# Fitting a nanobody to the surface of FkpA

The surface this binder covers combines aromatic side chains, mostly on β-strands, with loops rich in glycine, proline, valine and isoleucine. An aspartate and an arginine add charge to an otherwise largely nonpolar patch. It belongs to the FKBP-type domain of FkpA, a peptidyl-prolyl cis-trans isomerase from Escherichia coli O6:H1.

Target sequence: SDTVVVNYKGTLIDGKEFDNSYTRGEPLSFRLDGVIPGWTEGLKNIKKGGKIKLVIPPELAYGKAGVPGIPPNSTLVFDVELLDVK

The binder is a 122-residue nanobody, with this starting sequence: QWQLVESGGGLVQAGGSLRLSCTASGFTSNILDMGWYRQTAGNEREWVAAITDGGTTYYADSVKGRFTISRDNAKNTVYLQMNSLKPEDTAVYYCAASEYMSYAGPNPFEYWGQGTPVTVSS

Predicted structure:
């Protein structure tokens, strides 16, 4: 499976931000088989240098249980910039 | 080698209180987001409470107003004060940690303790 190097920002559908690599100051690397399913599916469709907005339903993210900072049944919006594929 | 060591679990009567502790050691970074999950027999782990390195706290609705998460950074320890305990709070409680809660993966937390059982009897 590919490893991607990305910058990203994640928000709830009301615009509330829950994650942001840009404020952290460095890109992050992820294996595509080690991310939430909505990322795996969404990032198959872009190339190095590309940007994509992912709108991910809860069943492809954290479901009805949620996680700290993400309420139950949340749709997640990610703006993802693909910097590299390894 | 990193460790997360939970303590403070046990048997308590309904209406009672317990304080759980989790001490982190052996991590390259001393900057950790930490939290507590619990698991009942036959069910998936569910999150209970979390606290970021910066002190922001989160609580599951089922425990809000009864449980308080806090941290002592000098001891690399997070606490879960559990008040007004109910039989449905009976579970194994797991400490969780991550250097940064990342919402790209299936769980924001990367590291897990062995769990400490809590039984609330009527």
């Amino acid at each position: 499976s590919d490893t991607v190097v990305v910058n990203y920002k994640g928000t709830l559908i009301d615009g509330k931000e829950f994650d942001n690599s840009y404020t952290r100051g460095e890109p992050l690397s992820f294996r595509l088989d080690g991310v939430i399913p909505g990322w795996t599916e969404g990032l198959k469709n872009i190339k190095k240098g590309g940007k994509i907005k992912l709108v991910i339903p809860p069943e492809l993210a954290y479901g009805k249980a949620g996680v700290p900072g993400i309420p139950p049944n949340s749709t997640l919006v990610f703006d993802v910039e693909l910097l590299d594929v390894k | 080698q990193w460790q997360l060591v939970e303590s403070g679990g046990g048997l308590v009567q309904a209406g009672g209180s317990l304080r759980l502790s989790c001490t982190a050691s052996g991590f390259t970074s001393n900057i950790l987001d930490m939290g507590w999950y619990r698991q009942t027999a036959g069910n998936e782990r569910e999150w209970v409470a979390a606290i970021t390195d910066g002190g922001t706290t989160y609580y599951a609705d089922s425990v809000k107003g009864r449980f308080t998460i806090s941290r002592d950074n000098a001891k690399n320890t997070v606490y879960l004060q559990m008040n007004s305990l109910k039989p449905e709070d009976t579970a194994v409680y797991y400490c969780a940690a991550s250097e940064y809660m990342s919402y790209a993966g299936p769980n924001p937390f990367e590291y897990w303790g062995q769990g400490t059982p809590v039984t609330v009897s009527s």

Residues are numbered sequentially along each chain, with no antibody numbering scheme. All the structures and binding outcomes here are computed, and none has been measured. Each mutant carries one replacement, made in the best design so far and compared with it.

## Tyr103Leu

Is complex formation predicted to be favoured or disfavoured by Tyr103Leu? Strongly disfavoured.

Tyr103, in the binder's CDR3 loop, lies against the target's Phe18, Asp19, Tyr62, Val67, Pro68 and Ile70. Its backbone hydrogen-bonds to Asp19 and Tyr62, and its hydroxyl to the backbone of Pro68. With leucine, the binder cannot be placed reliably on the target, perhaps because it loses both the broad ring and the hydroxyl.

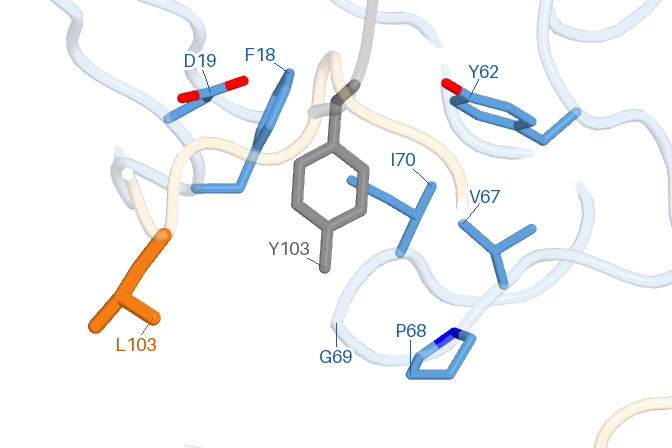
Tyr103Leu, with the old side chain in gray, the new one in orange, and target residues Phe18, Asp19, Tyr62, Val67, Pro68, Gly69 and Ile70 in blue. These views use one predicted model apiece and draw its polar contacts as dashes; the text goes by what most predictions agree on, which may be fewer bonds.

## Ala50Val

Does Ala50Val improve predicted binding, or is it a liability? It's a serious liability.

Ala50, in the binder's CDR2, rests its methyl group on the target's Pro68. The valine mutant has no convincing bound arrangement, which suggests there is little room here for a branched side chain.

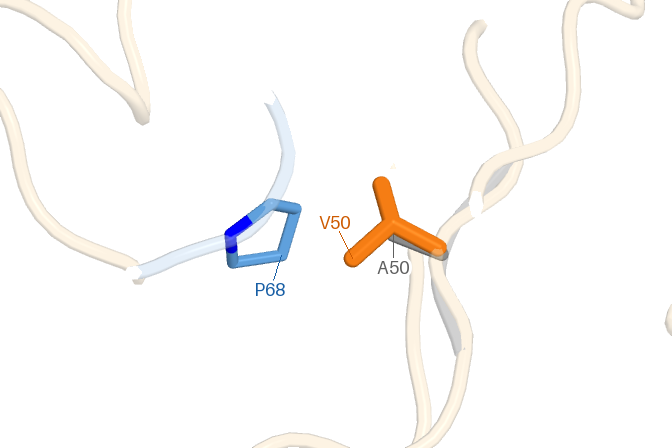
Ala50Val beside the target's Pro68.

## Asn107Val

Does Asn107Val strengthen the binder's modelled hold on the target? No, predicted binding gets much weaker.

The binder's Asn107, in CDR3, only grazes the target's Tyr62, yet valine leaves the whole complex uncertain. So faint a contact does not explain the loss. Asparagine may help shape the loop, since it adopts backbone angles that valine resists.

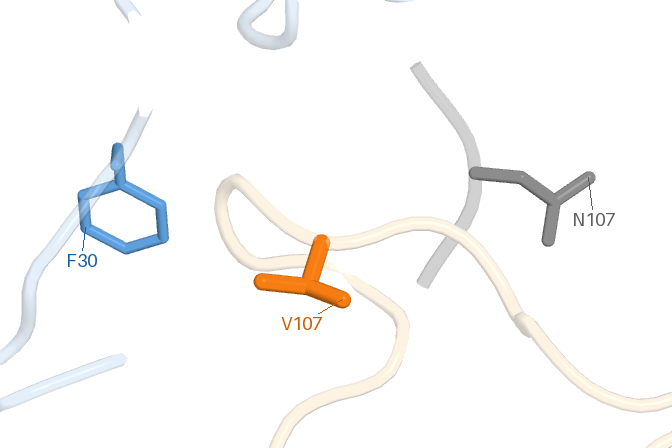
Asn107Val with the target's Phe30.

## Pro108Ile

How does Pro108Ile rate for predicted binding: helps, hurts, or neutral? It hurts badly.

Pro108 in the binder's CDR3 sits against the target's Val67. Isoleucine is also nonpolar, but gives no dependable binding geometry. Proline's ring restrains the backbone, and that restraint may matter as much as the contact.

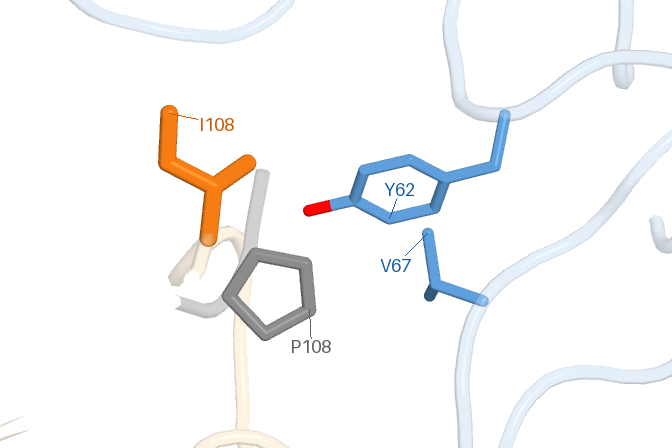
Pro108Ile near the target's Tyr62 and Val67.

## Ala50Trp

Is predicted binding lower or higher after Ala50Trp? Far lower.

A large indole replaces the binder's methyl group next to the target's Pro68, and no well-defined complex emerges. Together with the valine result, this points to a tight space that suits a small residue.

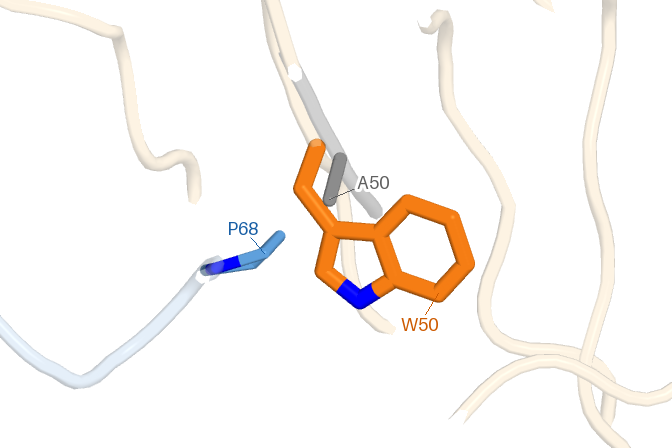
Ala50Trp beside the target's Pro68.

## Pro108Tyr

Put plainly, is Pro108Tyr expected to help or harm binding? It harms it, by a wide margin.

Where proline meets the target's Val67, tyrosine leaves the binder without a clear placement. An aliphatic and an aromatic replacement have now both fared poorly, so proline's compact, rigid shape is probably what counts.

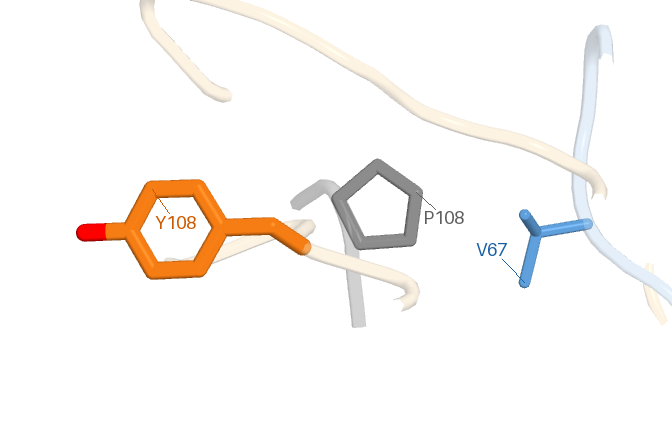
Pro108Tyr beside the target's Val67.

## Tyr58Phe

Does the prediction favour or disfavour complex formation after Tyr58Phe? Neither; it is about the same.

Either ring at this binder CDR2 position lies against the target's Pro68 and Gly69, so the hydroxyl appears to add little. With no gain from the change, tyrosine stays.

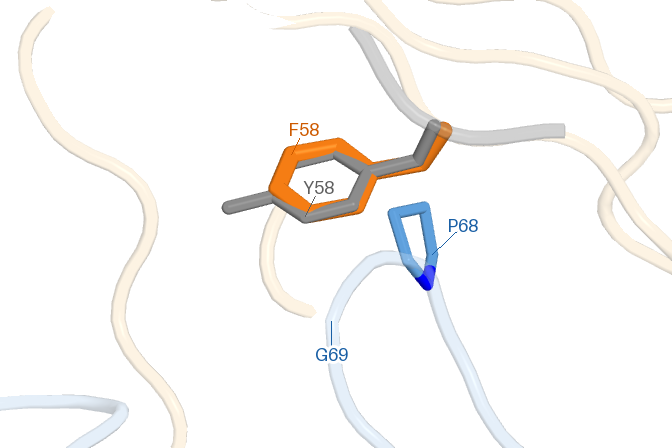
Tyr58Phe with the target's Pro68 and Gly69.

## Tyr103Ala

Is Tyr103Ala an improvement to modelled binding, or a liability? A major liability.

Alanine removes the binder's ring that spans the target's Phe18, Tyr62 and Ile70, and the complex can no longer be modelled with confidence. Alanine could in principle keep the backbone hydrogen bonds, so the side chain itself seems to be important.

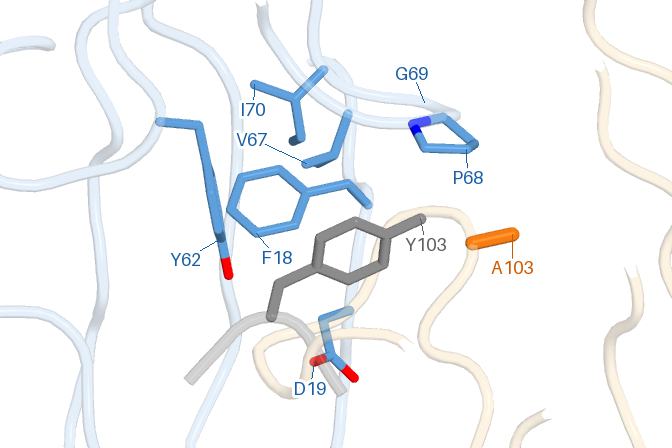
Tyr103Ala among target residues including Phe18, Asp19, Tyr62, Pro68 and Ile70.

## Phe109Val

Is Phe109Val predicted to strengthen the binder's grip? No, it weakens it greatly.

Phe109, late in the binder's CDR3, only brushes the target's Pro68, but the valine mutant finds no reliable fit. Target contacts do not account for this, and the ring may instead support CDR3 from within the nanobody. The starting sequence remains the best design so far.

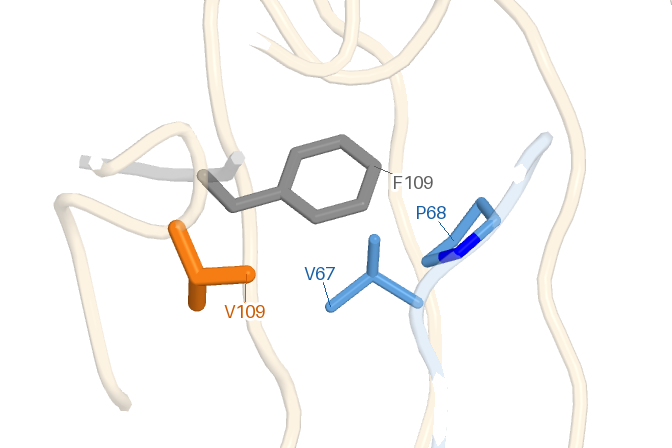
Phe109Val near the target's Val67 and Pro68.

## Tyr100His

Does Tyr100His help predicted binding, hurt it, or leave it alone? It helps.

Tyr100 in the binder's CDR3 leans on the target's Arg24. Histidine keeps that contact and adds a hydrogen bond to the same arginine. An uncharged imidazole has a nitrogen well suited to accepting such a bond, which may explain the gain. His100 is carried forward.

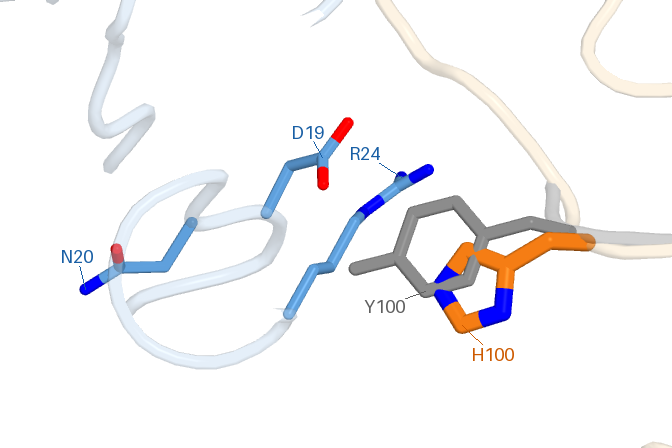
Tyr100His with the target's Asp19, Asn20 and Arg24.

## Ser102Ala

Is computed binding lower or higher after Ser102Ala? Lower.

Ser102, in the binder's CDR3, lightly touches the target's Tyr8, Asp19, Arg24, Phe30 and Tyr62. Alanine settles against Phe30, and the binder's framework residue Trp47 gains a hydrogen bond to the backbone of the target's Gly66. These gains do not explain the decline, though losing a polar group among several polar neighbours could be costly. The replacement is not kept.

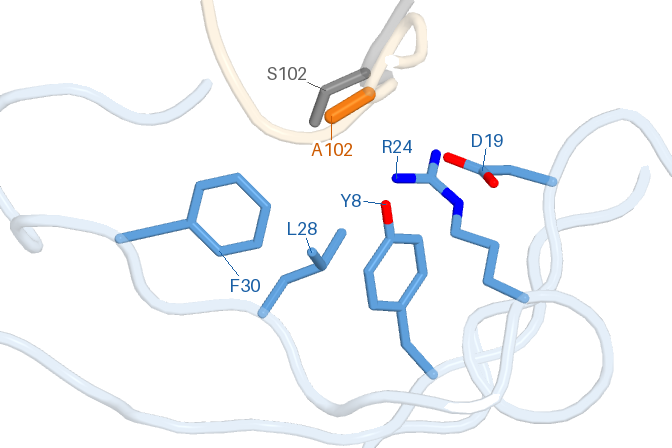
Ser102Ala with the target's Tyr8, Asp19, Arg24, Leu28 and Phe30.

## Ser102Asn

In plain terms, does Ser102Asn help or harm predicted binding? It helps.

Asparagine also turns serine's light touches into packing against the target's Phe30, while the binder's Tyr103 loses its backbone hydrogen bond to the target's Asp19. Since alanine reaches Phe30 too, that contact alone cannot explain the improvement. Perhaps the amide fills the space better while staying polar. Asn102 joins His100 in the best design so far.

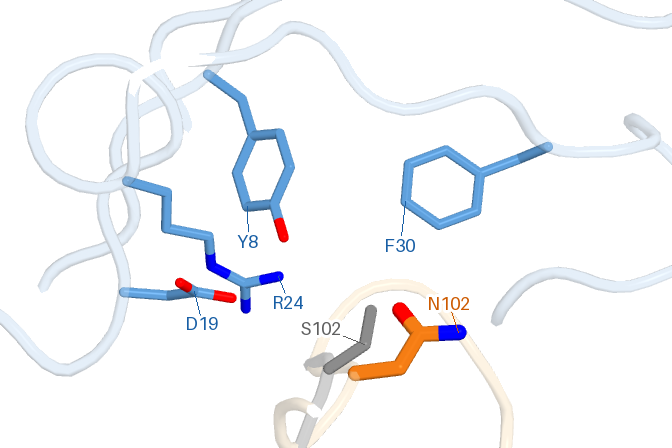
Ser102Asn with the target's Tyr8, Asp19, Arg24 and Phe30.

## Met101Glu

Is modelled complex formation favoured or disfavoured by Met101Glu? Heavily disfavoured.

The binder's Met101, in CDR3, hydrogen-bonds to the target's Arg24 through its backbone. Glutamate might look like a natural partner for arginine, but this mutant has no trustworthy bound structure. A backbone bond says little about where the side chain points, and the new charge may land in nonpolar surroundings.

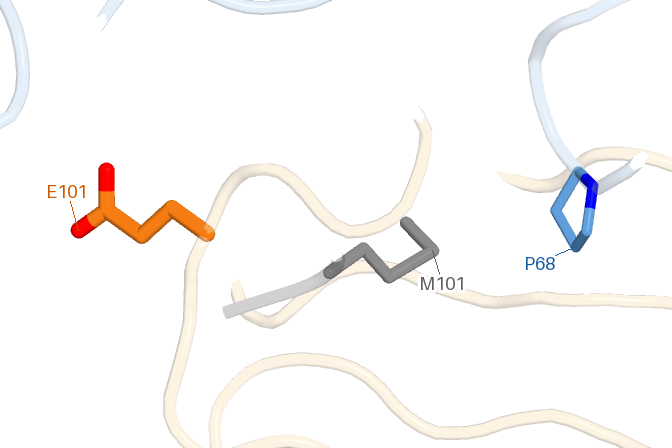
Met101Glu near the target's Pro68.

## Gly105Arg

Does Gly105Arg improve computed binding, or is it a liability? It improves it.

At this binder CDR3 position, arginine keeps glycine's backbone hydrogen bond to the target's Tyr62, and the differences appear elsewhere. The binder's Met101 now meets the target's Pro68, while the binder's Tyr103 gains packing against the target's Tyr62 and recovers its backbone bond to Asp19.

The benefit may therefore be indirect, with a less flexible residue settling the loop. Arg105 is kept alongside His100 and Asn102.

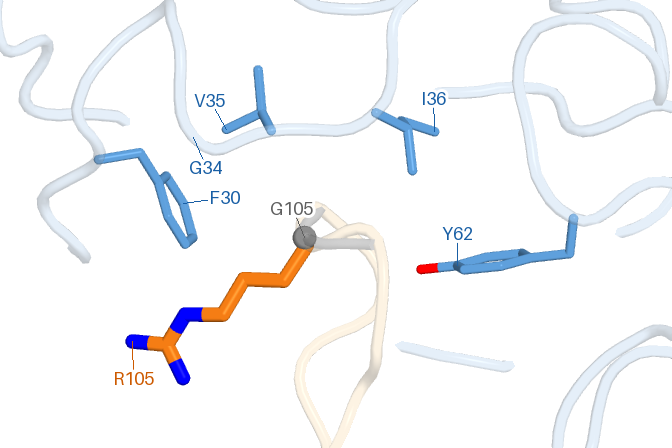
Gly105Arg with the target's Phe30, Gly34, Val35, Ile36 and Tyr62.

## Tyr58Phe

With CDR3 now altered, does Tyr58Phe strengthen the predicted hold on the target? No, binding stays roughly where it was.

As before, the binder's ring covers the target's Pro68 and Gly69 with or without its hydroxyl. The changes in CDR3 do not seem to alter what this position needs, and Tyr58 remains.

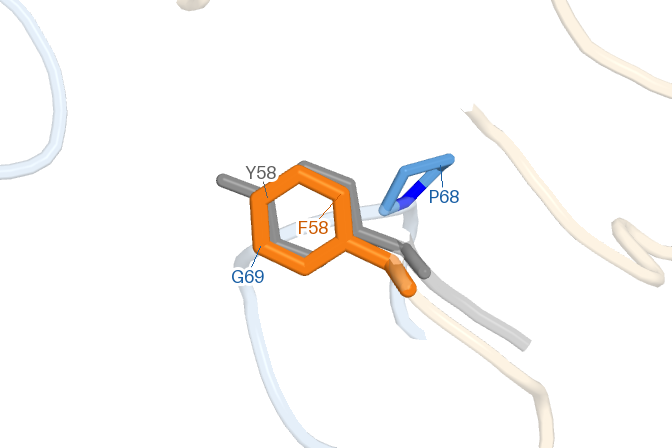
Tyr58Phe beside the target's Pro68 and Gly69.

## Asn102His

How does Asn102His rate in the binding prediction: helpful, harmful, or neutral? Harmful.

Histidine keeps the contact with the target's Phe30, reaches its Leu28 and hydrogen-bonds to its Arg24. Meanwhile, the binder's Met101 loses its contact with the target's Pro68. The larger ring may win its local contacts by shifting the rest of the loop, so Asn102 stays.

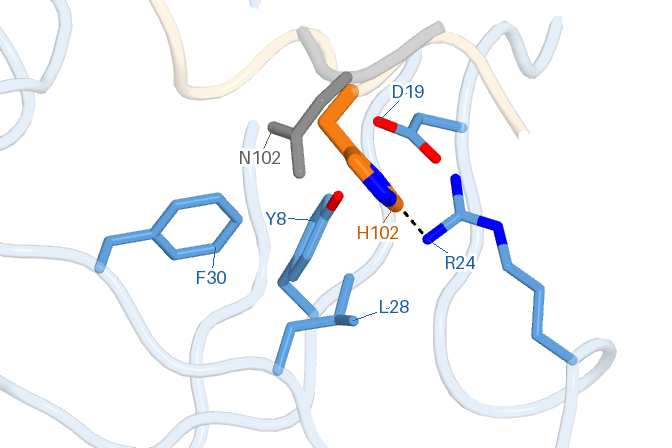
Asn102His with the target's Tyr8, Asp19, Arg24, Leu28 and Phe30.

## Tyr103Met

Is binding expected to be lower or higher after Tyr103Met? Lower.

Methionine still touches the target's Phe18, Asp19 and Ile70, and the backbone bonds to Asp19 and Tyr62 survive. It gives up packing against the target's Tyr62, Val67 and Pro68, along with the hydrogen bond to Pro68's backbone. A flexible chain apparently does only part of the tyrosine's job, and Tyr103 is retained.

The drop is smaller than with leucine or alanine, but those were made in the starting design, so the comparison is not direct.

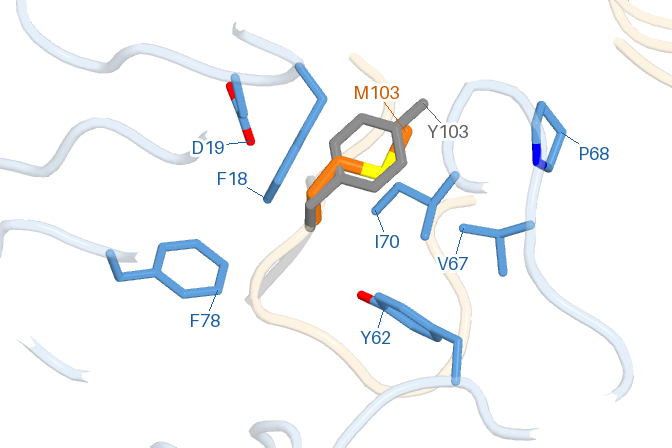
Tyr103Met among the target's Phe18, Asp19, Tyr62, Val67, Pro68, Ile70 and Phe78.

## Tyr100His + Ser102Asn + Gly105Arg

The best design overall carries Tyr100His + Ser102Asn + Gly105Arg, all in CDR3. It is predicted to bind far better than the starting nanobody, and its interface is modelled with confidence.

Final sequence: QWQLVESGGGLVQAGGSLRLSCTASGFTSNILDMGWYRQTAGNEREWVAAITDGGTTYYADSVKGRFTISRDNAKNTVYLQMNSLKPEDTAVYYCAASEHMNYARPNPFEYWGQGTPVTVSS

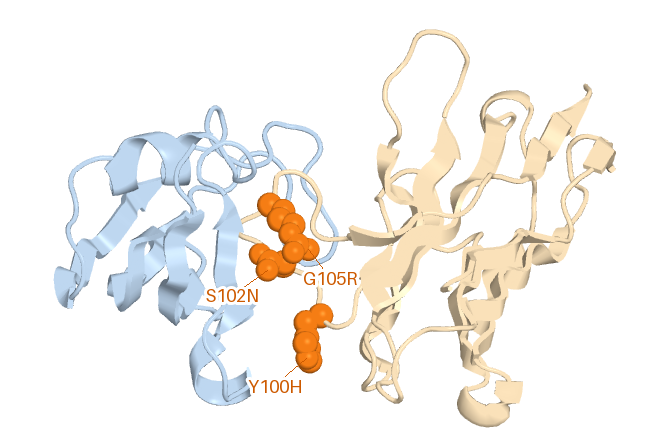
The whole final complex, with the target in pale blue, the binder in pale orange, and the side chains of Tyr100His + Ser102Asn + Gly105Arg as orange spheres.

## What FkpA wants from a binder

The predictions favour an interface built around the binder's Tyr103, whose ring, hydroxyl and backbone all engage the target. Next to it, the binder's Ala104 contacts the target's Phe30 and Trp39 and shares a backbone hydrogen bond with Ile36, while the binder's Pro106 covers the target's Val35. Neither of those neighbours was varied.

The target's loop from Ala65 to Gly69 is met by the binder's Trp47, Ala50, Tyr58, Met101 and Pro108. Here the predictions favour a small side chain at 50, methionine over glutamate at 101, and proline at 108. Tyrosine and phenylalanine serve about equally at 58, and Trp47 is untested.

Near the target's Arg24 and Phe30, they favour histidine at binder position 100 and a medium-sized polar asparagine at 102. His100 still lies against Arg24 in the final complex but no longer shows its hydrogen bond, so that bond may not be its real advantage. At binder position 105, arginine is preferred to glycine, possibly for its effect on the loop.

The changes to avoid in the binder, on these predictions, are added bulk at 50, a negative charge at 101, alanine or histidine at 102, and loss of Tyr103 or Pro108. Valine in place of Asn107 or Phe109 is also very costly to modelled binding, even though those residues hardly touch the target.